# Interface replacements in a nanobody designed against a Balneolaceae general stress protein

Target, general stress protein from Balneolaceae: MSLGSQKKKLLKRLQWTFQVEGMNVVMFFGILLFINFHYGFWDYIFLSYGLILMCYILFQGTYYWWVKFSSLNEKPIFERTILSRFRAFKKHNRVAIGLIPIILLIQWYISGKSLNGDNLFGWAIFANLFAICEYINYYHKQLMYDNRNDLDYLLQNRQLKEASLHKDLRDNKI

Starting nanobody, numbered sequentially along the chain: DVQLVESGGGLVQPGGSLRLSCAASESIVKYFSMAWYRQGPGEQRELVAVIYAKGVINYADSVKGRFTISRDNAKNMVYLLMSNLRPEDTAVYYCNRDNVGPWGQGTQVTVSS

Structure prediction before any mutation:
Amino acid sequence: MSLGSQKKKLLKRLQWTFQVEGMNVVMFFGILLFINFHYGFWDYIFLSYGLILMCYILFQGTYYWWVKFSSLNEKPIFERTILSRFRAFKKHNRVAIGLIPIILLIQWYISGKSLNGDNLFGWAIFANLFAICEYINYYHKQLMYDNRNDLDYLLQNRQLKEASLHKDLRDNKI
Amino acid sequence: DVQLVESGGGLVQPGGSLRLSCAASESIVKYFSMAWYRQGPGEQRELVAVIYAKGVINYADSVKGRFTISRDNAKNMVYLLMSNLRPEDTAVYYCNRDNVGPWGQGTQVTVSS
Repeated sequence: MSLGSQKKKLLKRLQWTFQVEGMNVVMFFGILLFINFHYGFWDYIFLSYGLILMCYILFQGTYYWWVKFSSLNEKPIFERTILSRFRAFKKHNRVAIGLIPIILLIQWYISGKSLNGDNLFGWAIFANLFAICEYINYYHKQLMYDNRNDLDYLLQNRQLKEASLHKDLRDNKI
Repeated sequence: DVQLVESGGGLVQPGGSLRLSCAASESIVKYFSMAWYRQGPGEQRELVAVIYAKGVINYADSVKGRFTISRDNAKNMVYLLMSNLRPEDTAVYYCNRDNVGPWGQGTQVTVSS
């Protein structure tokens, strides 16, 4: 496979990746708005927190893949500024994830010290856990193994692959 | 913290109608979903109808078309209008949205000829 063909293939994959992640952000934000507009706010604080955090982290992922696409596509990027933004995002993510148990306690208290299935509690747990997994996926270890090369790495090394963003932050280089 | 008192139950003939009322002690209830549950003899408590804070309404399949839930936020009241009552609707009816926790005494509805 020629170098020009490899570059075109990678550009297409990066474009697909940030477009899909961007659509996921819109979809989850739409779900957030639908629940609060049609059903109410106070019953769904814990669910809403998880959805907001999912949108926030997925937006960061979308932005990261767009930066990688732009860099490979020979567009100017401000590497130091971008790295500084992601370091700030990482700090904000840790604080927001650390607040999850507090939001759960607030929801528990407001709901009359009960968490039953009528308030979509199962989905609220899923949303908050998914957000944590996405944080790990971008800022620590790759969790998504959806191609043969990544599966071969996992099976051969029996270790999770370092996330691309984590490597870039460690090396101080996009 | 919020007290909910059910009333309006009674004895009624099949095909009859009855309106249940749920009085809330605090105006904060308007910000939450409210529901009617019922528990028949020897049965588990089941959801009958729910009205969400924004006004969306859902009914159990067994009561669709016969029961109507509504709320009056100015009076802190939730209502359940039961029409075309059947003997199987006989139960103690409770107003709440909590499957577990402090239930009120409820209001008895008995449908018999």

All structures and effects on binding were computed, and none was tested experimentally.

## CDR1 and CDR3 at the target's acidic loops

Round 1 introduced S33L in CDR1, where serine had hydrogen bonded to target D43 through both backbone and side chain. The variant showed improved predicted binding and became the running best. Leucine kept the backbone bond and packed against D43, while binder F32 also reached D43 and binder D98 bonded to the backbone of target D118. The added packing probably outweighed the lost hydroxyl bond.

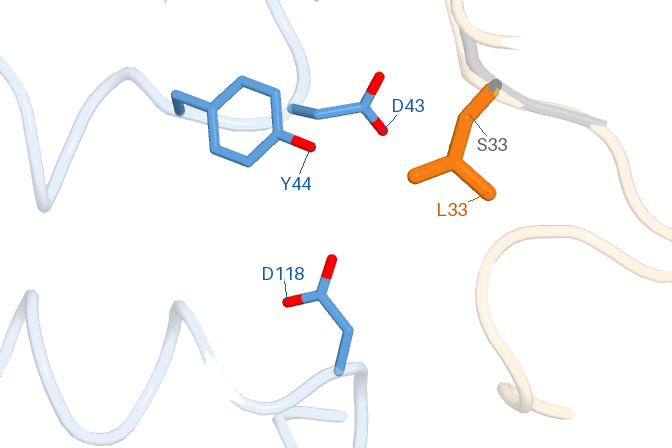
S33L, with the old side chain in gray, the new one in orange, and target D43, Y44 and D118 in blue. Here and below, any dashes link polar atoms that lie close in one sampled model; some don't hold up in repeat predictions, and the text doesn't count them.

Round 2 tested D98R in CDR3. The aspartate had rested against target G117 and D118, bonding to the D118 backbone despite their like charges. The predicted effect was probably neutral, and D98 was retained. Arginine formed salt bridges with target D43 and D118, but binder R97 lost its bond to the target I110 backbone, which may have cancelled the gain.

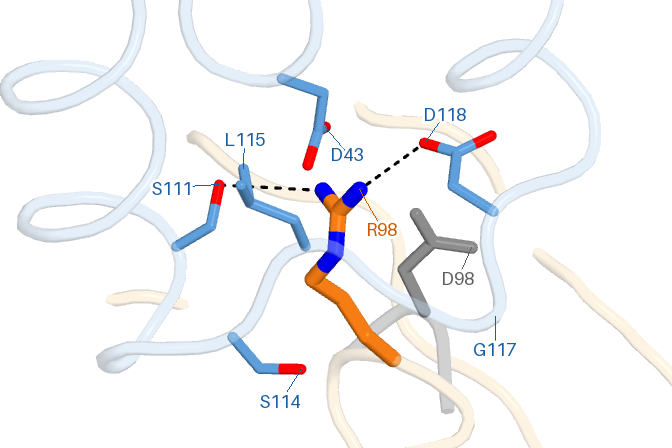
D98R with target D43, S114, G117 and D118.

In round 3, V100D replaced a CDR3 valine that lay against target S114. Predicted binding deteriorated sharply. The variant could not be placed reliably on the target, so repulsion from target D118 remained only a possible explanation.

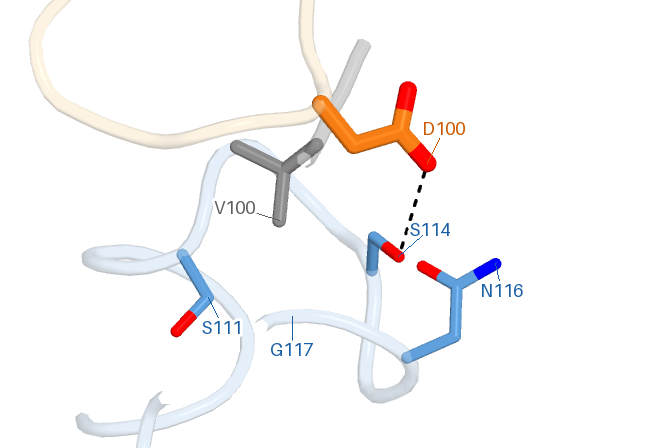
V100D with target S111, S114, N116 and G117.

Round 4 replaced the same valine, beside target S114, with V100N. The replacement was predicted to be beneficial and was carried forward. Asparagine kept the packing and hydrogen bonded to target S114 and the backbones of N116 and G117, while binder D98 gained contact with target N119. A neutral amide, able to donate and accept hydrogen bonds, apparently suited this loop better than valine or aspartate.

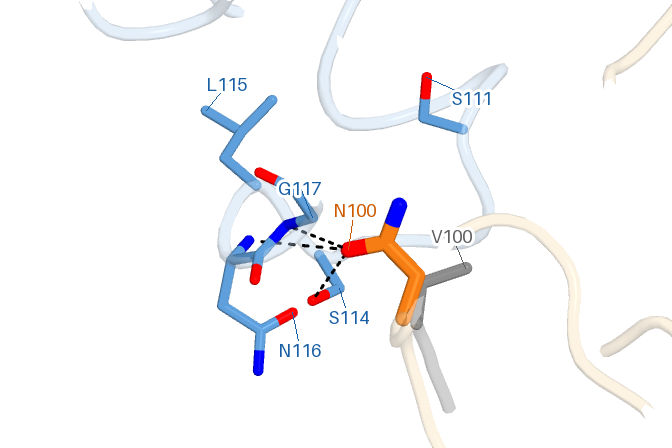
V100N with target S114, L115, N116 and G117.

## Contacts around the target's helix ends and W42

Round 5 made K54R in CDR2. The lysine had lain along target F37, H38, Y39 and G40, with a main-chain hydrogen bond to Y39. Carrying K54R, the binder was expected to bind worse than the running best. Arginine reached the backbone of target N36 but left G40, and binder D98 lost target N119, although binder N100 gained packing on target N116. The bulkier guanidinium group may have shifted the binder unfavorably.

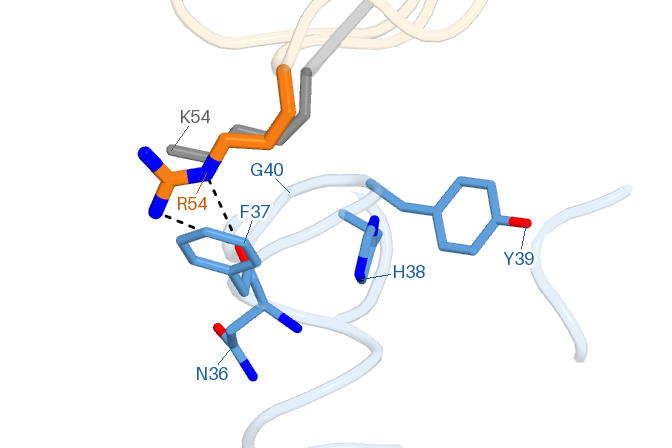
K54R with target N36, F37, H38, Y39 and G40.

Round 6 examined R97L, at a CDR3 arginine that hydrogen bonded to the backbone of target I110. The variant showed greatly reduced predicted binding. No dependable complex emerged, but a leucine side chain cannot donate a hydrogen bond, which plausibly contributed.

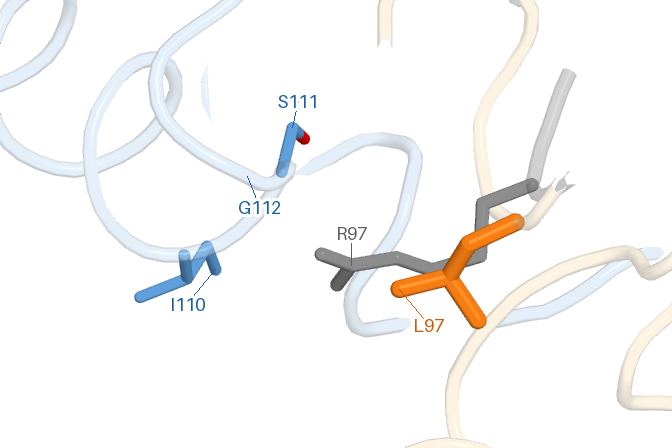
R97L superimposed on the earlier design's pose, with target I110, S111 and G112.

In round 7, Y31H replaced the CDR1 tyrosine that packed against target W42. The prediction was a probable severe impairment. Histidine only grazed target W42 and D43, and binder D98 lost target N119, while binder Y52 and V56 gained packing on target Y44 and H38, respectively. The smaller, more polar ring likely covered the tryptophan too poorly.

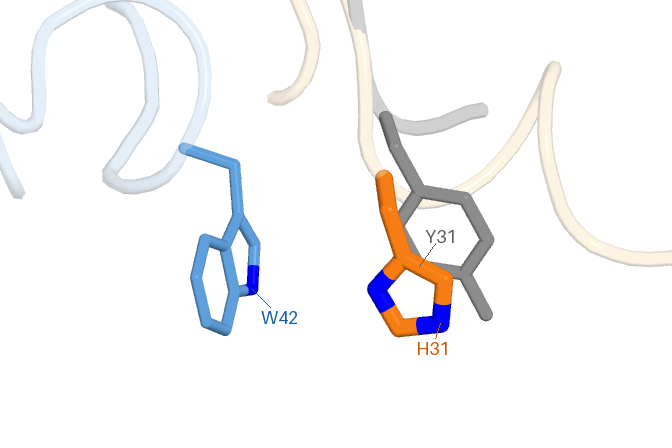
Y31H with target W42.

## The region around target Y39, D43 and N119

Round 8 combined L33N+D98K. Binder L33 had packed against target D43 and bonded to it through the main chain, while binder D98 had touched target G117, D118 and N119. Predicted binding improved, and the pair entered the running best. N33 kept the D43 contacts and added side-chain hydrogen bonds to target D43, Y44 and N119. K98 packed against and bonded to target D118 and N119. Binder V56 lost its packing on target Y39, and binder N100 its bond and packing with target S114. The richer polar network and the relief of charge repulsion could both have helped, but this round did not separate them.

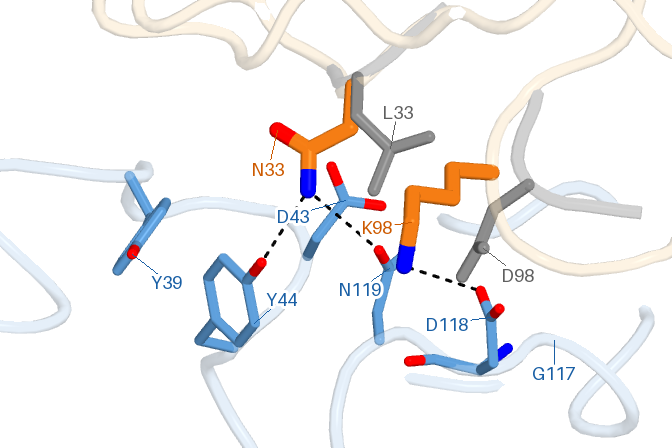
L33N+D98K with target D43, Y44, D118 and N119.

Round 9 paired Y52P+K98R. The CDR2 tyrosine had leaned on target Y39, and the lysine had engaged target D118 and N119. The pair was computed to be strongly detrimental, and no reliable binding mode was found. Proline removes the aromatic ring and constrains the backbone, making it the likelier cause given the earlier tolerance of R98, although neither replacement was tested alone in this background.

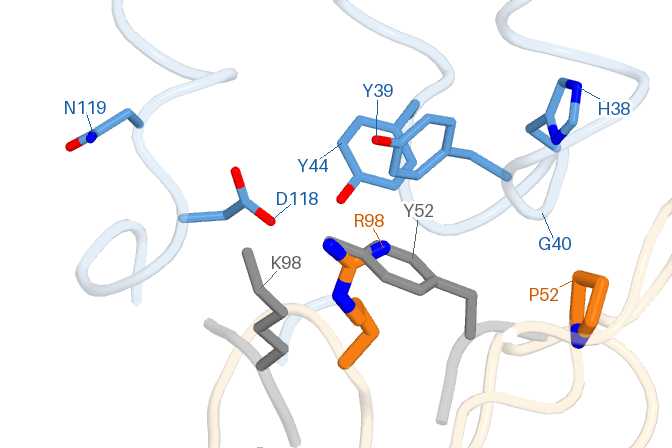
Y52P+K98R with target Y39, Y44, D118 and N119.

Round 10 introduced F32Q+N99H. Binder F32 had packed against target W42, D43 and I110, whereas binder N99 only skirted target S111 and the loop from S114 to N119. With both replacements, the binder was predicted to bind far worse than the running best. Its position on the target was uncertain. Loss of the phenyl ring was a plausible cause, but an effect of the histidine could not be excluded.

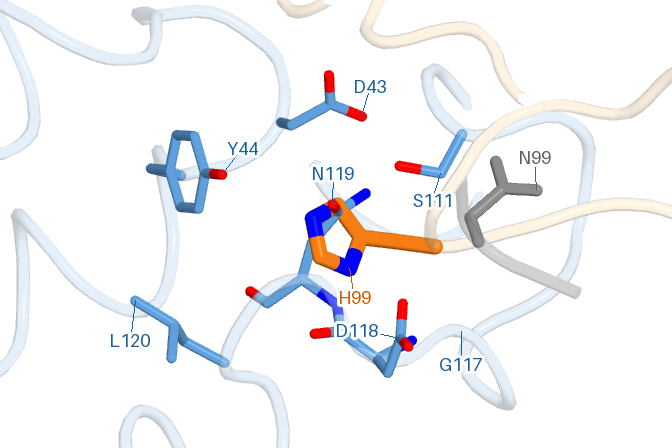
N99H superimposed on the earlier design's pose, with target S111, G117, D118 and N119.

Round 11 tested N100K, at an asparagine that by then only brushed target S114 and N116. The variant showed much weaker predicted binding. Lysine was similarly peripheral, while binder F32 lost target D43 and binder V56 regained target Y39. These small shifts did not explain the size of the effect, though the result, taken with V100D, suggested that neither charge suited this position.

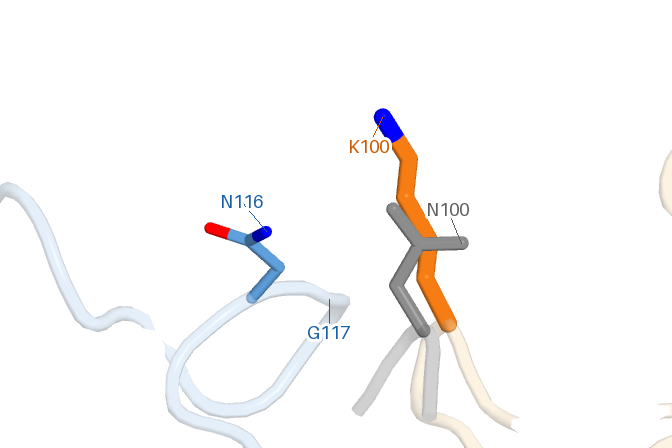
N100K with target N116 and G117.

In round 12, N33S restored the starting residue where asparagine had bonded to target D43, Y44 and N119. Modelled binding deteriorated markedly. Serine kept the hydrogen bonds to D43 but neither packed against it nor reached Y44 and N119, and binder K54 lost its main-chain bond to target Y39. This single replacement supported a role for N33, whose longer side chain apparently bridged the two target loops.

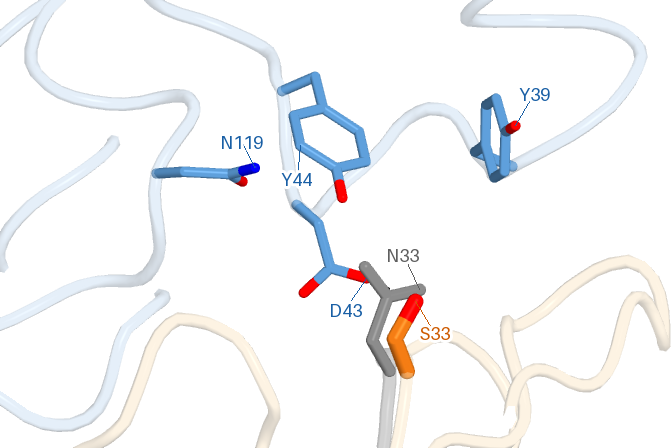
N33S with target Y39, D43, Y44 and N119.

## The surfaces at target F37 to W42 and I110

Round 13 made F32Y, adding a hydroxyl to the ring that sat against target W42, D43 and I110. The calculation indicated a probable large impairment. Tyrosine still met W42 and I110 but no longer packed against D43. The site may have accommodated the hydroxyl poorly, although the contacts accounted only partly for so large a change.

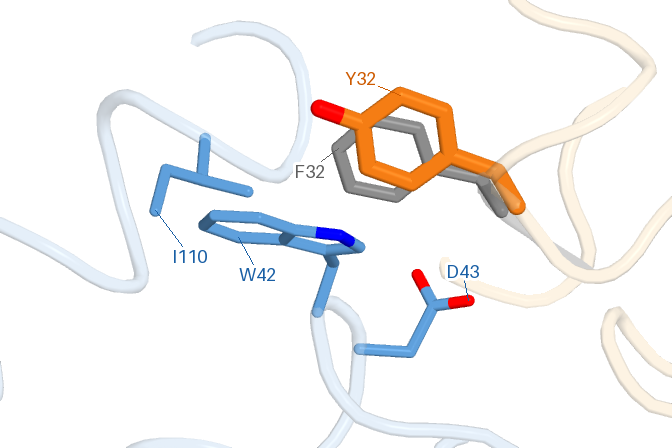
F32Y with target W42, D43 and I110.

Round 14 tested K54L, at the lysine that ran along target F37 to G40. The replacement was predicted to be highly detrimental, and the model gave no trustworthy arrangement of the complex. Together with K54R, this suggested a preference for a slender, flexible chain with a charged tip, since leucine is shorter and branched and arginine ends in a broader group.

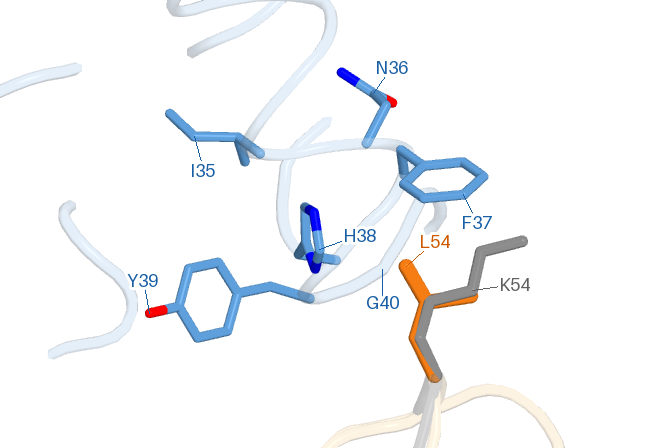
K54L superimposed on the earlier design's pose, with target F37, H38, Y39 and G40.

Round 15 introduced F32K at the phenylalanine contacting target W42, D43 and I110. Carrying F32K, the binder was expected to bind much less well than the running best. Its contacts could not be assigned with confidence. Any attraction to D43 presumably failed to compensate for removing a nonpolar ring from W42 and I110.

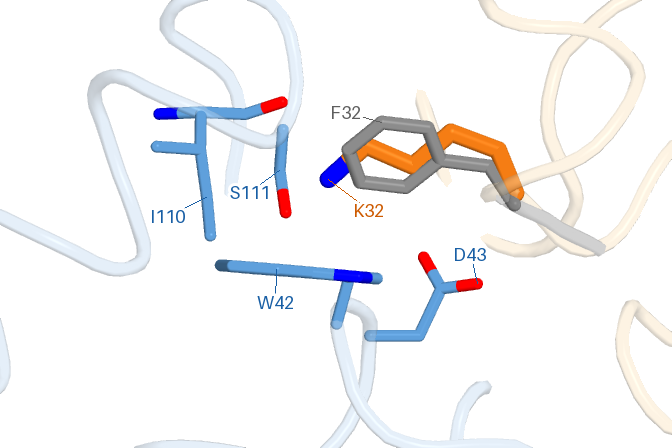
F32K superimposed on the earlier design's pose, with target W42, D43, I110 and S111.

In round 16, F32I exchanged the same ring, beside target W42, D43 and I110, for an aliphatic side chain. The variant showed greatly reduced computed binding and had no well-defined placement. Hydrophobicity alone therefore seemed insufficient, perhaps because isoleucine lacks the reach and flat face of phenylalanine.

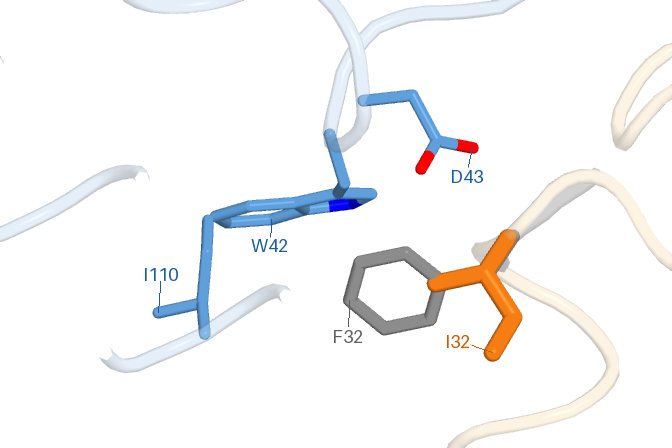
F32I superimposed on the earlier design's pose, with target W42, D43 and I110.

Round 17 combined R97L+G101L in CDR3. The arginine had bonded to the target I110 backbone, and the glycine had made only glancing contact with target S114. A severe impairment was the probable effect in the model, which yielded no convincing complex. R97L alone had behaved similarly in round 6 and may have sufficed here, leaving the effect of G101L unknown.

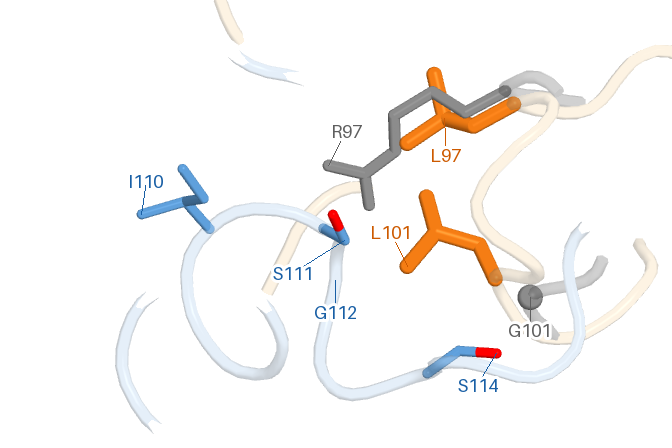
R97L+G101L superimposed on the earlier design's pose, with target I110, S111, G112 and S114.

## The interface as a whole

The best design overall arose in round 8 and differed from the start by S33N+D98K+V100N. It was predicted to bind far better than the starting nanobody, with moderate confidence in the modelled interface.

Final nanobody: DVQLVESGGGLVQPGGSLRLSCAASESIVKYFNMAWYRQGPGEQRELVAVIYAKGVINYADSVKGRFTISRDNAKNMVYLLMSNLRPEDTAVYYCNRKNNGPWGQGTQVTVSS

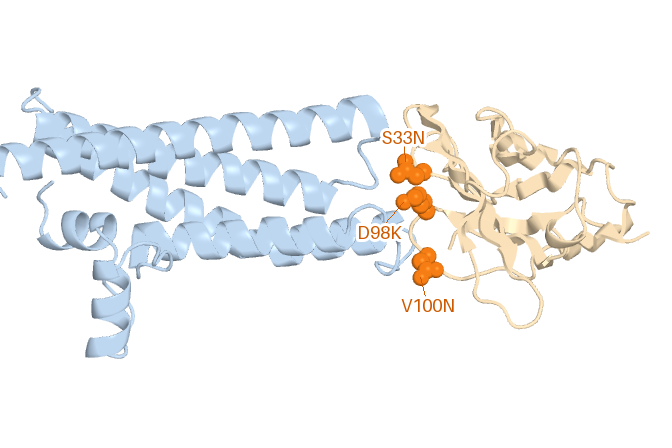
The whole final complex, with the target in pale blue, the binder in pale orange and the side chains that differ from the start as orange spheres.

The predictions favored a binder that combined aromatic packing with hydrogen bonds across the target's loops. In CDR1, they favored tyrosine at position 31 against target W42, phenylalanine at 32 against target W42, D43 and I110, and asparagine at 33 linking target D43, Y44 and N119. In CDR2, the preferred design placed Y52 against target Y39, bonded to the Y39 backbone through the main chain of A53 and K54, and laid the lysine along target F37 to G40. In CDR3, the predictions favored arginine at 97 for the target I110 backbone and a neutral amide at 100. Lysine at 98, beside target D118, was favored in combination with N33, although reversing the charge with arginine alone had brought no gain.

The predictions argued against a charge at binder position 100, histidine at 31, serine at 33, leucine at 97, and arginine or leucine at 54. They also disfavored every tested departure from F32, even tyrosine, and the pair containing proline at 52. Despite the target's acidic D43 and D118, side-chain shape and hydrogen-bond reach appeared to matter more for predicted binding than added positive charge.